The starting design was a 114-residue nanobody (VHH) directed against the bacterial Fe-S cluster assembly protein SufE. Residues are numbered sequentially along each chain, not by an antibody scheme.

Target sequence: MEETISRYKEDFDLFPTANDKLEYIFDLGKKHTTLPEEEKNDETFVEGCASAAWLVGKCKDGRLVLRGEGTSEMAKGMLTLLLDIFNNRTPDEILTFDPEKLHEMGVIELLSPVRQQSLEAFLNKVYAYAKRCKEKEIPNES

Starting design: QVQLVESGGGLVQAEGSLRLSCLVSGDTSGNYSLGWYRQAPGKQREFVARILVDGSLEYADSVRGRFTISKDNSKKTLYLQMGSLQPEDTAVYYCRLVSVFSYWGQGTQVTVSS

Backbone model:
Amino acid sequence: MEETISRYKEDFDLFPTANDKLEYIFDLGKKHTTLPEEEKNDETFVEGCASAAWLVGKCKDGRLVLRGEGTSEMAKGMLTLLLDIFNNRTPDEILTFDPEKLHEMGVIELLSPVRQQSLEAFLNKVYAYAKRCKEKEIPNES
Amino acid sequence: QVQLVESGGGLVQAEGSLRLSCLVSGDTSGNYSLGWYRQAPGKQREFVARILVDGSLEYADSVRGRFTISKDNSKKTLYLQMGSLQPEDTAVYYCRLVSVFSYWGQGTQVTVSS
Repeated sequence: MEETISRYKEDFDLFPTANDKLEYIFDLGKKHTTLPEEEKNDETFVEGCASAAWLVGKCKDGRLVLRGEGTSEMAKGMLTLLLDIFNNRTPDEILTFDPEKLHEMGVIELLSPVRQQSLEAFLNKVYAYAKRCKEKEIPNES
Repeated sequence: QVQLVESGGGLVQAEGSLRLSCLVSGDTSGNYSLGWYRQAPGKQREFVARILVDGSLEYADSVRGRFTISKDNSKKTLYLQMGSLQPEDTAVYYCRLVSVFSYWGQGTQVTVSS
């Protein structure tokens, strides 16, 4: 997780202007994948996003496996970046993730307040999936 | 939304002590860090201390050993215990909460006289 965050921070530092950083995010979105229609439902819907988006999270061997779909160009790019960071990580890695890392990359400053709310909605969905995955790892003391 | 309200600032003699408080209100269900920053007149706002998402503590070198950051989750309050205060510690001290959003308090003035 730290190595992935460091790579993105280095990439953003190569781009001197906000417009260059935005183009980098849009280019990430060209690798964006989609979800089958049966996986786009009320359970997977990311509430609070400015555009429609879905996130699927499953716990596999103590790691959270994430897939998603966004509908706007910004959402597709941001989702690609966020999935690269969080996919296939342990719940503890996700639940100790410091949002300061996103501020330090300069990615937050590129977003309007409405888009920042959408990013928070994505992260809260990821945290919720991670908490559910962690509960499966912690034995019930029955 | 999150709101931060600092208190505890004032005038104190050099080598004295103060405790700053920051009342945190609003929705704090996600990952966040809490910290203190300060800004002296004509200078940039600088980091003082923070509690990371995992609960570990960080201090600026200039305050390490003199200041202690802590929190009381039951009171939703962040503290900064400042000891061995020097005139160079004179600044407006700001509470900060960082999630996707960065929230700042209004600041509390600390003045250390010689």

All structures and changes in binding described here came from computation and were not confirmed by measurement.

The nanobody lay across a mostly helical surface that included the target's F97–D98 loop. In CDR1, N31 hydrogen-bonded to the backbone of target I94 and F97 and rested against P99 and Y127. In CDR2, R50 formed a salt bridge with target D98, V53 touched T96 and D98, and D54 touched T96. In CDR3, R96 paired with target E100, V98 lay against that same glutamate, and the backbones of S99 and V100 bonded to target H103. Binder V100 and F101 together covered target Q116, Q117, L119 and E120.

## Trial 1: N31->L

For this binder, N31->L was predicted to hinder binding. Leucine kept the contact with target Y127 but lost the one with P99 and both hydrogen bonds to the backbone of I94 and F97. Exposed backbone probably suited an amide better than a nonpolar side chain of similar size. The starting design remained the current lead.

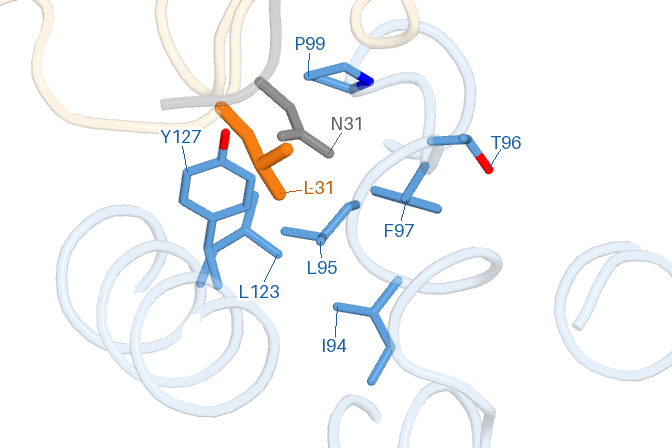
N31->L near target I94, F97, P99 and Y127, with the old side chain gray, the new one orange and target residues blue. Each close-up shows one of several predicted models, with close polar atoms joined by dashes; the text goes by what most predictions agree on, which may be fewer bonds.

## Trial 2: S33->T

With S33->T, predicted binding improved over the current lead. Serine had only grazed target D98, whereas threonine lay against it and formed a hydrogen bond. The added methyl group may have helped orient the hydroxyl toward the aspartate. Binder L52 also reached target T96, and N31 exchanged its backbone partners and P99 contact for hydrogen bonds to target N124 and K131. The swap was carried forward.

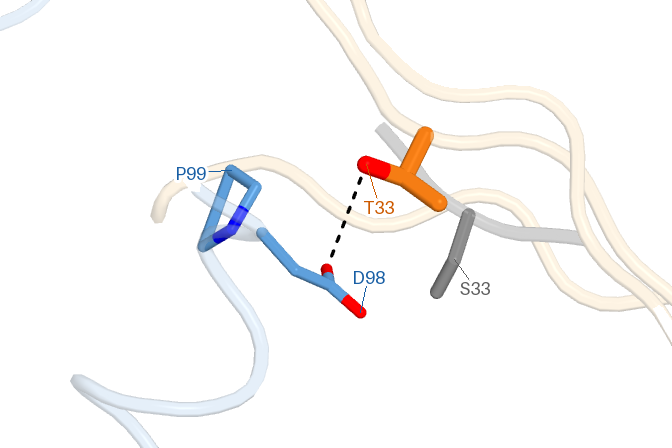
S33->T beside target D98 and P99.

## Trial 3: V53->P

Here V53->P lowered computed binding. In the current lead, valine rested on target L95 and Y127, while proline lay on T96, F97 and D98 instead. Binder N31 left target N124 and K131 for the backbone of I94, L95 and F97, and T33 lost its packing against D98. In this setting, the new contacts apparently did not repay those given up, and the swap was dropped.

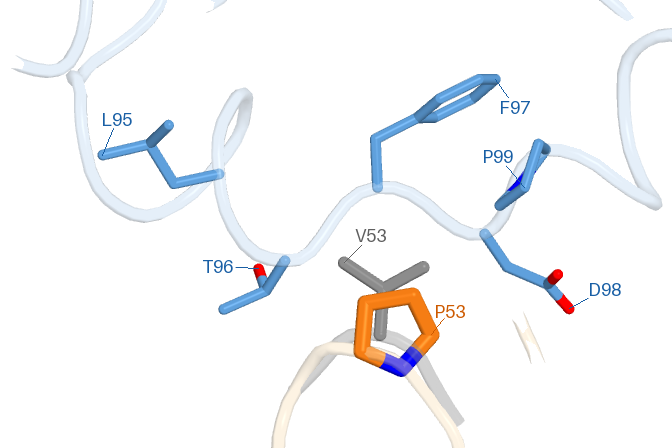
V53->P near target L95, T96, F97 and D98, with the old binder laid onto the new pose.

## Trial 4: L34->M

As a result of L34->M, predicted affinity decreased. Neither side chain had a stable contact with the target. However, neighboring T33 moved from target D98 to P99, losing its hydrogen bond, and V53 came away from target L95. The effect was probably indirect, perhaps through altered support of CDR1. L34 was retained.

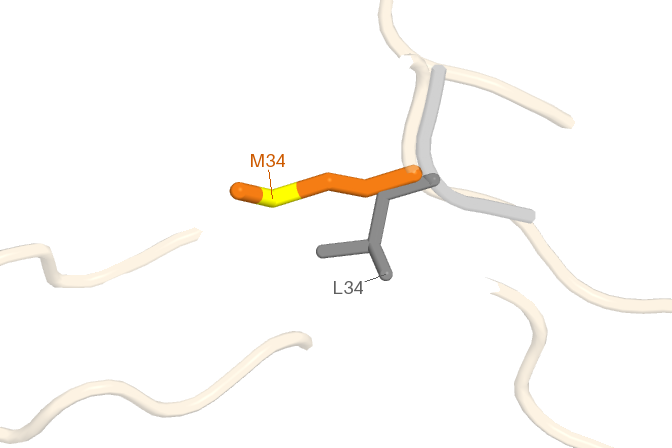
L34->M, with no target residue close enough to be drawn.

## Trial 5: V98->L + F101->N

With V98->L + F101->N, modelled binding came out weaker than for the current lead. Leucine preserved valine's contacts with target P99 and E100 and added H103. Asparagine bonded to target E120 through its backbone but gave up the ring's packing across Q116, Q117 and E120. Binder T33 again shifted from target D98 to P99. Loss of the broad aromatic surface was a plausible cause, although the swaps were not tested separately. Neither was kept.

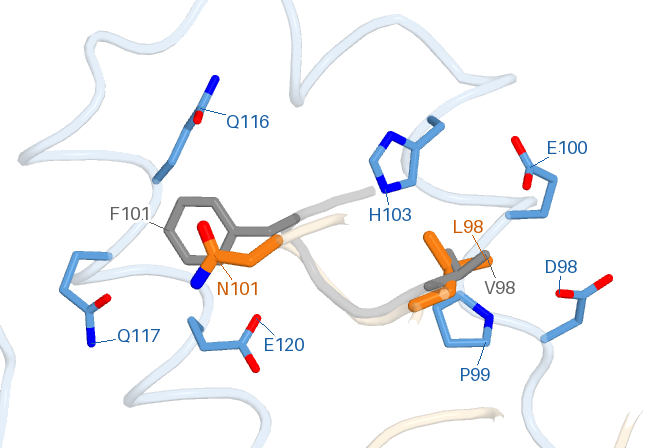
V98->L + F101->N near target P99, E100, H103, Q116, Q117 and E120.

## Trial 6: D54->E

The model estimated that D54->E diminished binding. Aspartate had touched target L95 and shared a backbone-to-backbone hydrogen bond with it, despite lying near the like-charged target D92. Glutamate escaped that close approach and still touched L95, but the hydrogen bond disappeared. Binder T33 and V53 also lost packing against target D98 and L95, respectively. The longer side chain may have unsettled the loop, and D54 stayed.

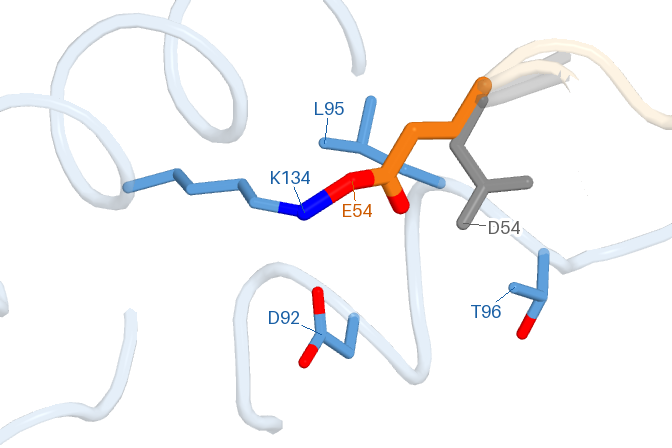
D54->E near target D92, L95 and T96.

## Trial 7: T33->S + R50->N

For this binder, T33->S + R50->N was predicted to hinder binding severely. No reliable bound arrangement emerged, so new contacts could not be assigned. Both original residues had engaged target D98, threonine by a hydrogen bond and arginine by a salt bridge that the shorter, neutral asparagine could not reproduce. The starting design had docked with S33, which cast suspicion on R50->N, but that swap was never tested alone. The pair was discarded.

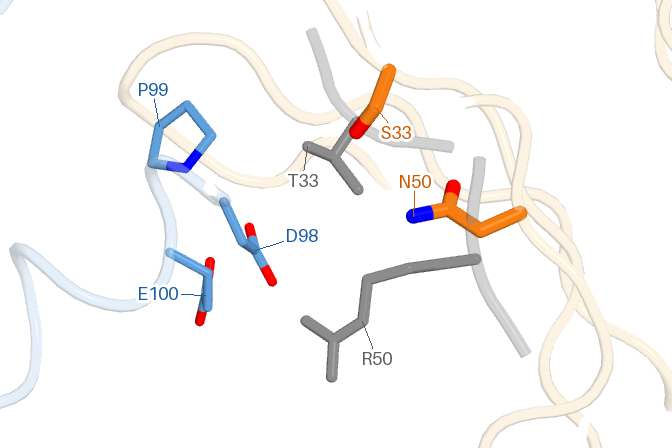
T33->S + R50->N near target D98, P99 and E100.

## Trial 8: V53->W

With V53->W, predicted binding deteriorated sharply versus the current lead. Valine had fitted against target L95 and Y127, but the tryptophan variant could not be placed on the target with confidence. The indole was presumably too bulky for this site, and the swap was not adopted.

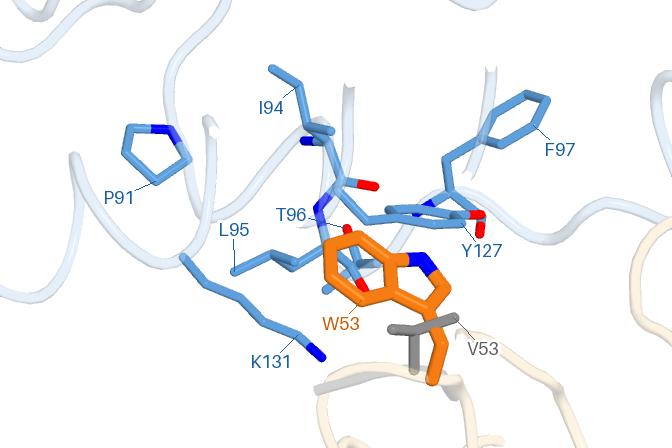
V53->W near target L95 and Y127, with the variant laid onto the earlier design's pose.

## Trial 9: L52->H + D54->S

Here L52->H + D54->S lowered computed binding. Leucine had touched target T96 and D98, whereas histidine stayed on T96, bonded to its backbone and left D98. Serine kept aspartate's contacts with target L95 and removed the like charge near D92. Binder T33, however, lost both its hydrogen bond and its packing with target D98. Weaker engagement of D98 may have outweighed the gains, though neither swap could be singled out. The current lead was unchanged.

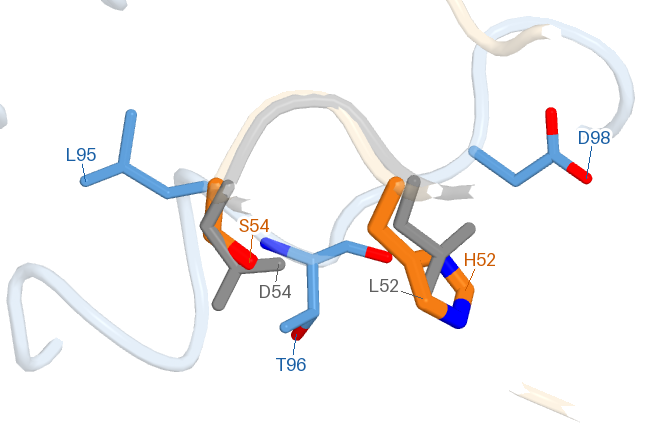
L52->H + D54->S near target L95, T96 and D98.

## Trial 10: S99->T + S102->V

As a result of S99->T + S102->V, predicted affinity increased. Like serine, T99 bonded to target H103 through its backbone and also hydrogen-bonded to E120. Position 102 only brushed target H103 before and after. The contact changes lay in CDR1, where the S29 backbone bonded to target K131, N31 left N124 and K131 to bond to the I94 backbone and touch L95, and T33 lost its hydrogen bond to D98.

The local contacts did not explain the gain. Both new residues were beta-branched and might have steadied CDR3, but neither could be credited individually. Both entered the current lead.

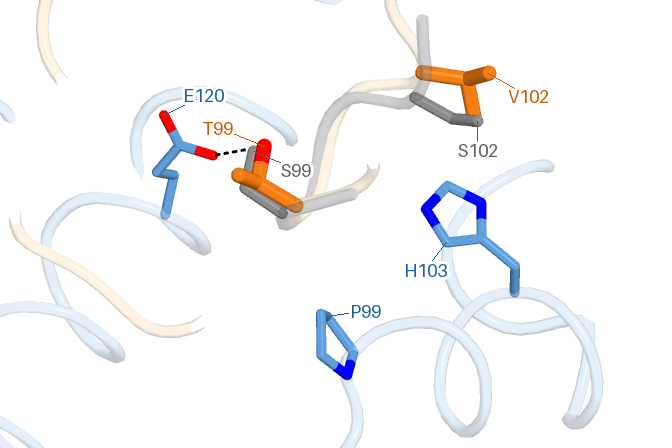
S99->T + S102->V near target H103 and E120.

## Trial 11: V53->P

With V53->P, now on the updated background, modelled binding came out stronger than for the current lead. Valine had by then touched only target T96. Proline covered T96, F97 and D98, and binder T33 regained its hydrogen bond to D98.

Proline had reached the same residues in trial 3, but at the cost of valine's contacts with target L95 and Y127. Those were already absent here, which probably explained why the same swap became a net gain. It was carried forward.

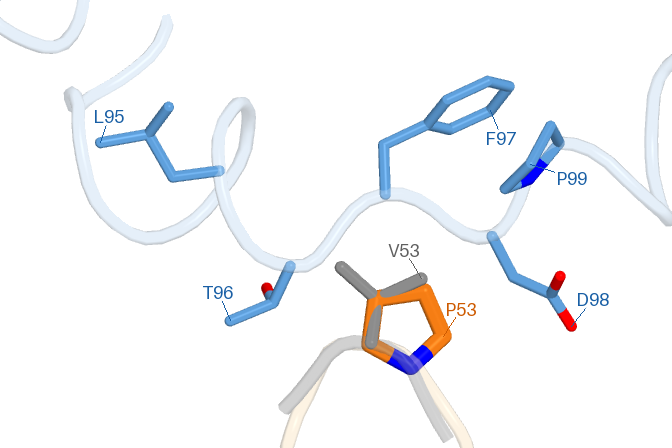
V53->P beside target T96, F97 and D98.

## Trial 12: R96->H + T99->V

The model estimated that R96->H + T99->V greatly diminished binding. Histidine hardly reached target E100, so arginine's salt bridge was lost. Valine, similar in shape to threonine but without a hydroxyl, touched target E120 without bonding to it, and the backbone bond to H103 also vanished. Binder V100 and F101 lost contact with target I108 and E120, respectively.

New contacts, including a salt bridge from binder R50 to target D98, did not compensate. Removing polar partners from two target glutamates was the likely cost, though each swap's share was unknown. Both were rejected.

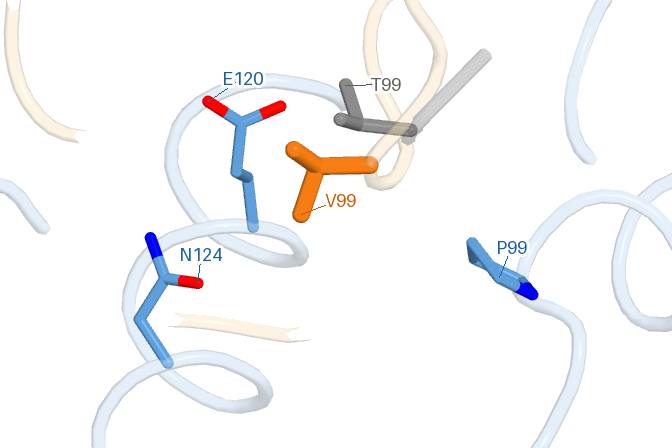
T99->V, one of the two swaps, near target P99, E120 and N124.

## Trial 13: D54->Y

For this binder, D54->Y was predicted to hinder binding. Tyrosine extended aspartate's contact with target T96 to include L95, and binder R50 formed a salt bridge with target D98, but P53 lost its contact with F97. The large ring may have shifted the neighboring proline, although the contacts gave no clear explanation. D54 was again retained.

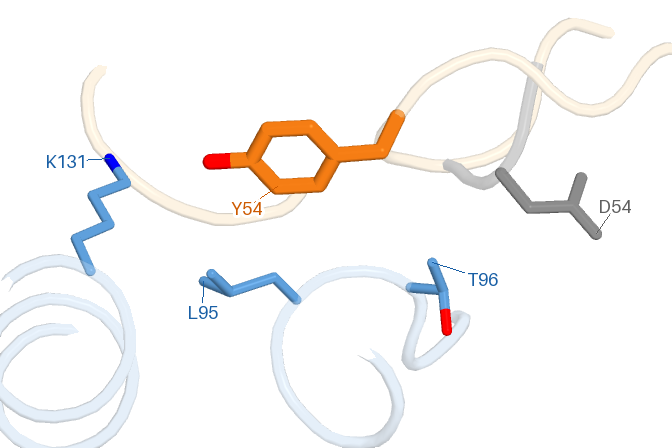
D54->Y near target L95, T96 and K131.

## Trial 14: Y32->W

With Y32->W, predicted binding deteriorated versus the current lead. Both rings made only marginal contact with target P99, and nothing changed elsewhere at the interface. The contacts therefore did not account for the result. The swap was not kept.

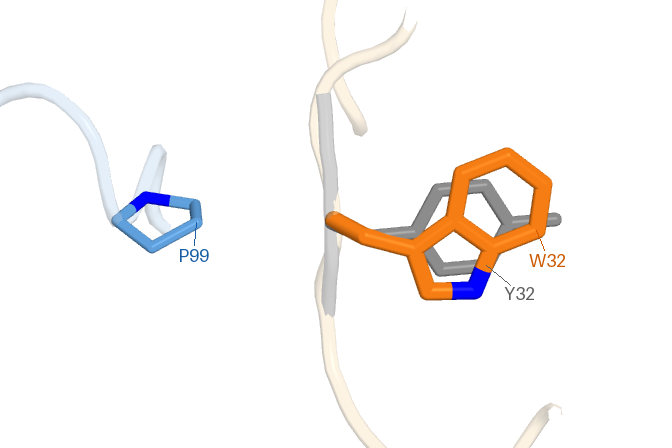
Y32->W beside target P99.

## Trial 15: Y103->P

Here Y103->P lowered computed binding drastically. Tyrosine had scarcely touched target E120, yet the proline variant yielded no dependable complex. Proline lacks a backbone NH and restricts the chain, so it may have distorted the base of CDR3. Y103 was retained.

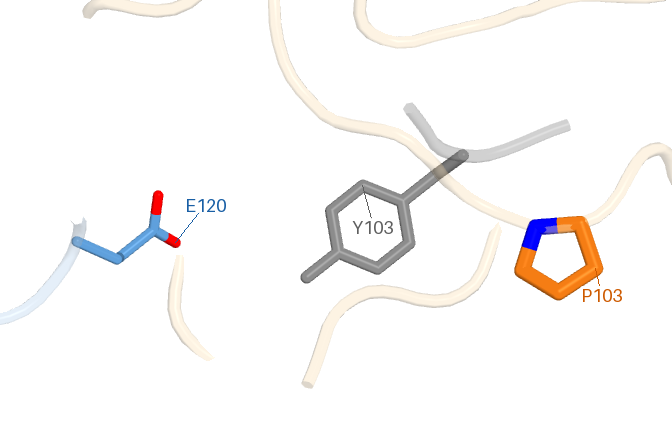
Y103->P near target E120, with the variant laid onto the earlier design's pose.

## Final design and target preferences

The best design was that of trial 11, carrying S33->T + V53->P + S99->T + S102->V. Its predicted binding was far better than that of the starting design, and its interface was modelled with confidence.

Final design: QVQLVESGGGLVQAEGSLRLSCLVSGDTSGNYTLGWYRQAPGKQREFVARILPDGSLEYADSVRGRFTISKDNSKKTLYLQMGSLQPEDTAVYYCRLVTVFVYWGQGTQVTVSS

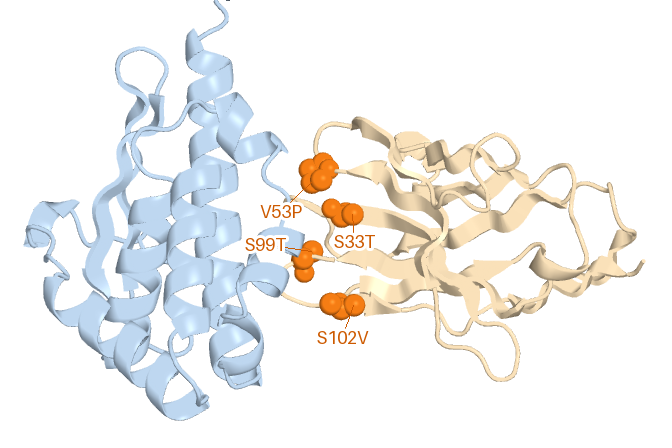
The whole final complex, with the target pale blue, the binder pale orange and side chains that differ from the start as orange spheres.

Along target I94–D98, the predictions favored compact side chains. These were an amide at binder 31 bonding to exposed backbone, threonine at 33 bonding to D98, and aspartate at 54. Proline suited binder 53 only once valine no longer reached target L95 and Y127.

On the CDR3 side, the favored design offered polar partners to the target's glutamates, with R96 for E100 and the T99 hydroxyl for E120. Nonpolar V100 and F101 covered target I108, Q116, Q117, L119 and E120, while the binder backbone bonded to H103. Support for R96, T99 and F101 came only from paired swaps, as did support for R50, whose salt bridge was absent from the final model.

The predictions disfavored leucine at binder 31, bulky rings at 53 or 54, and combinations that removed partners of the target's acidic residues. They also disfavored methionine at 34, tryptophan at 32 and proline at 103, even though those binder positions had little or no direct contact with the target.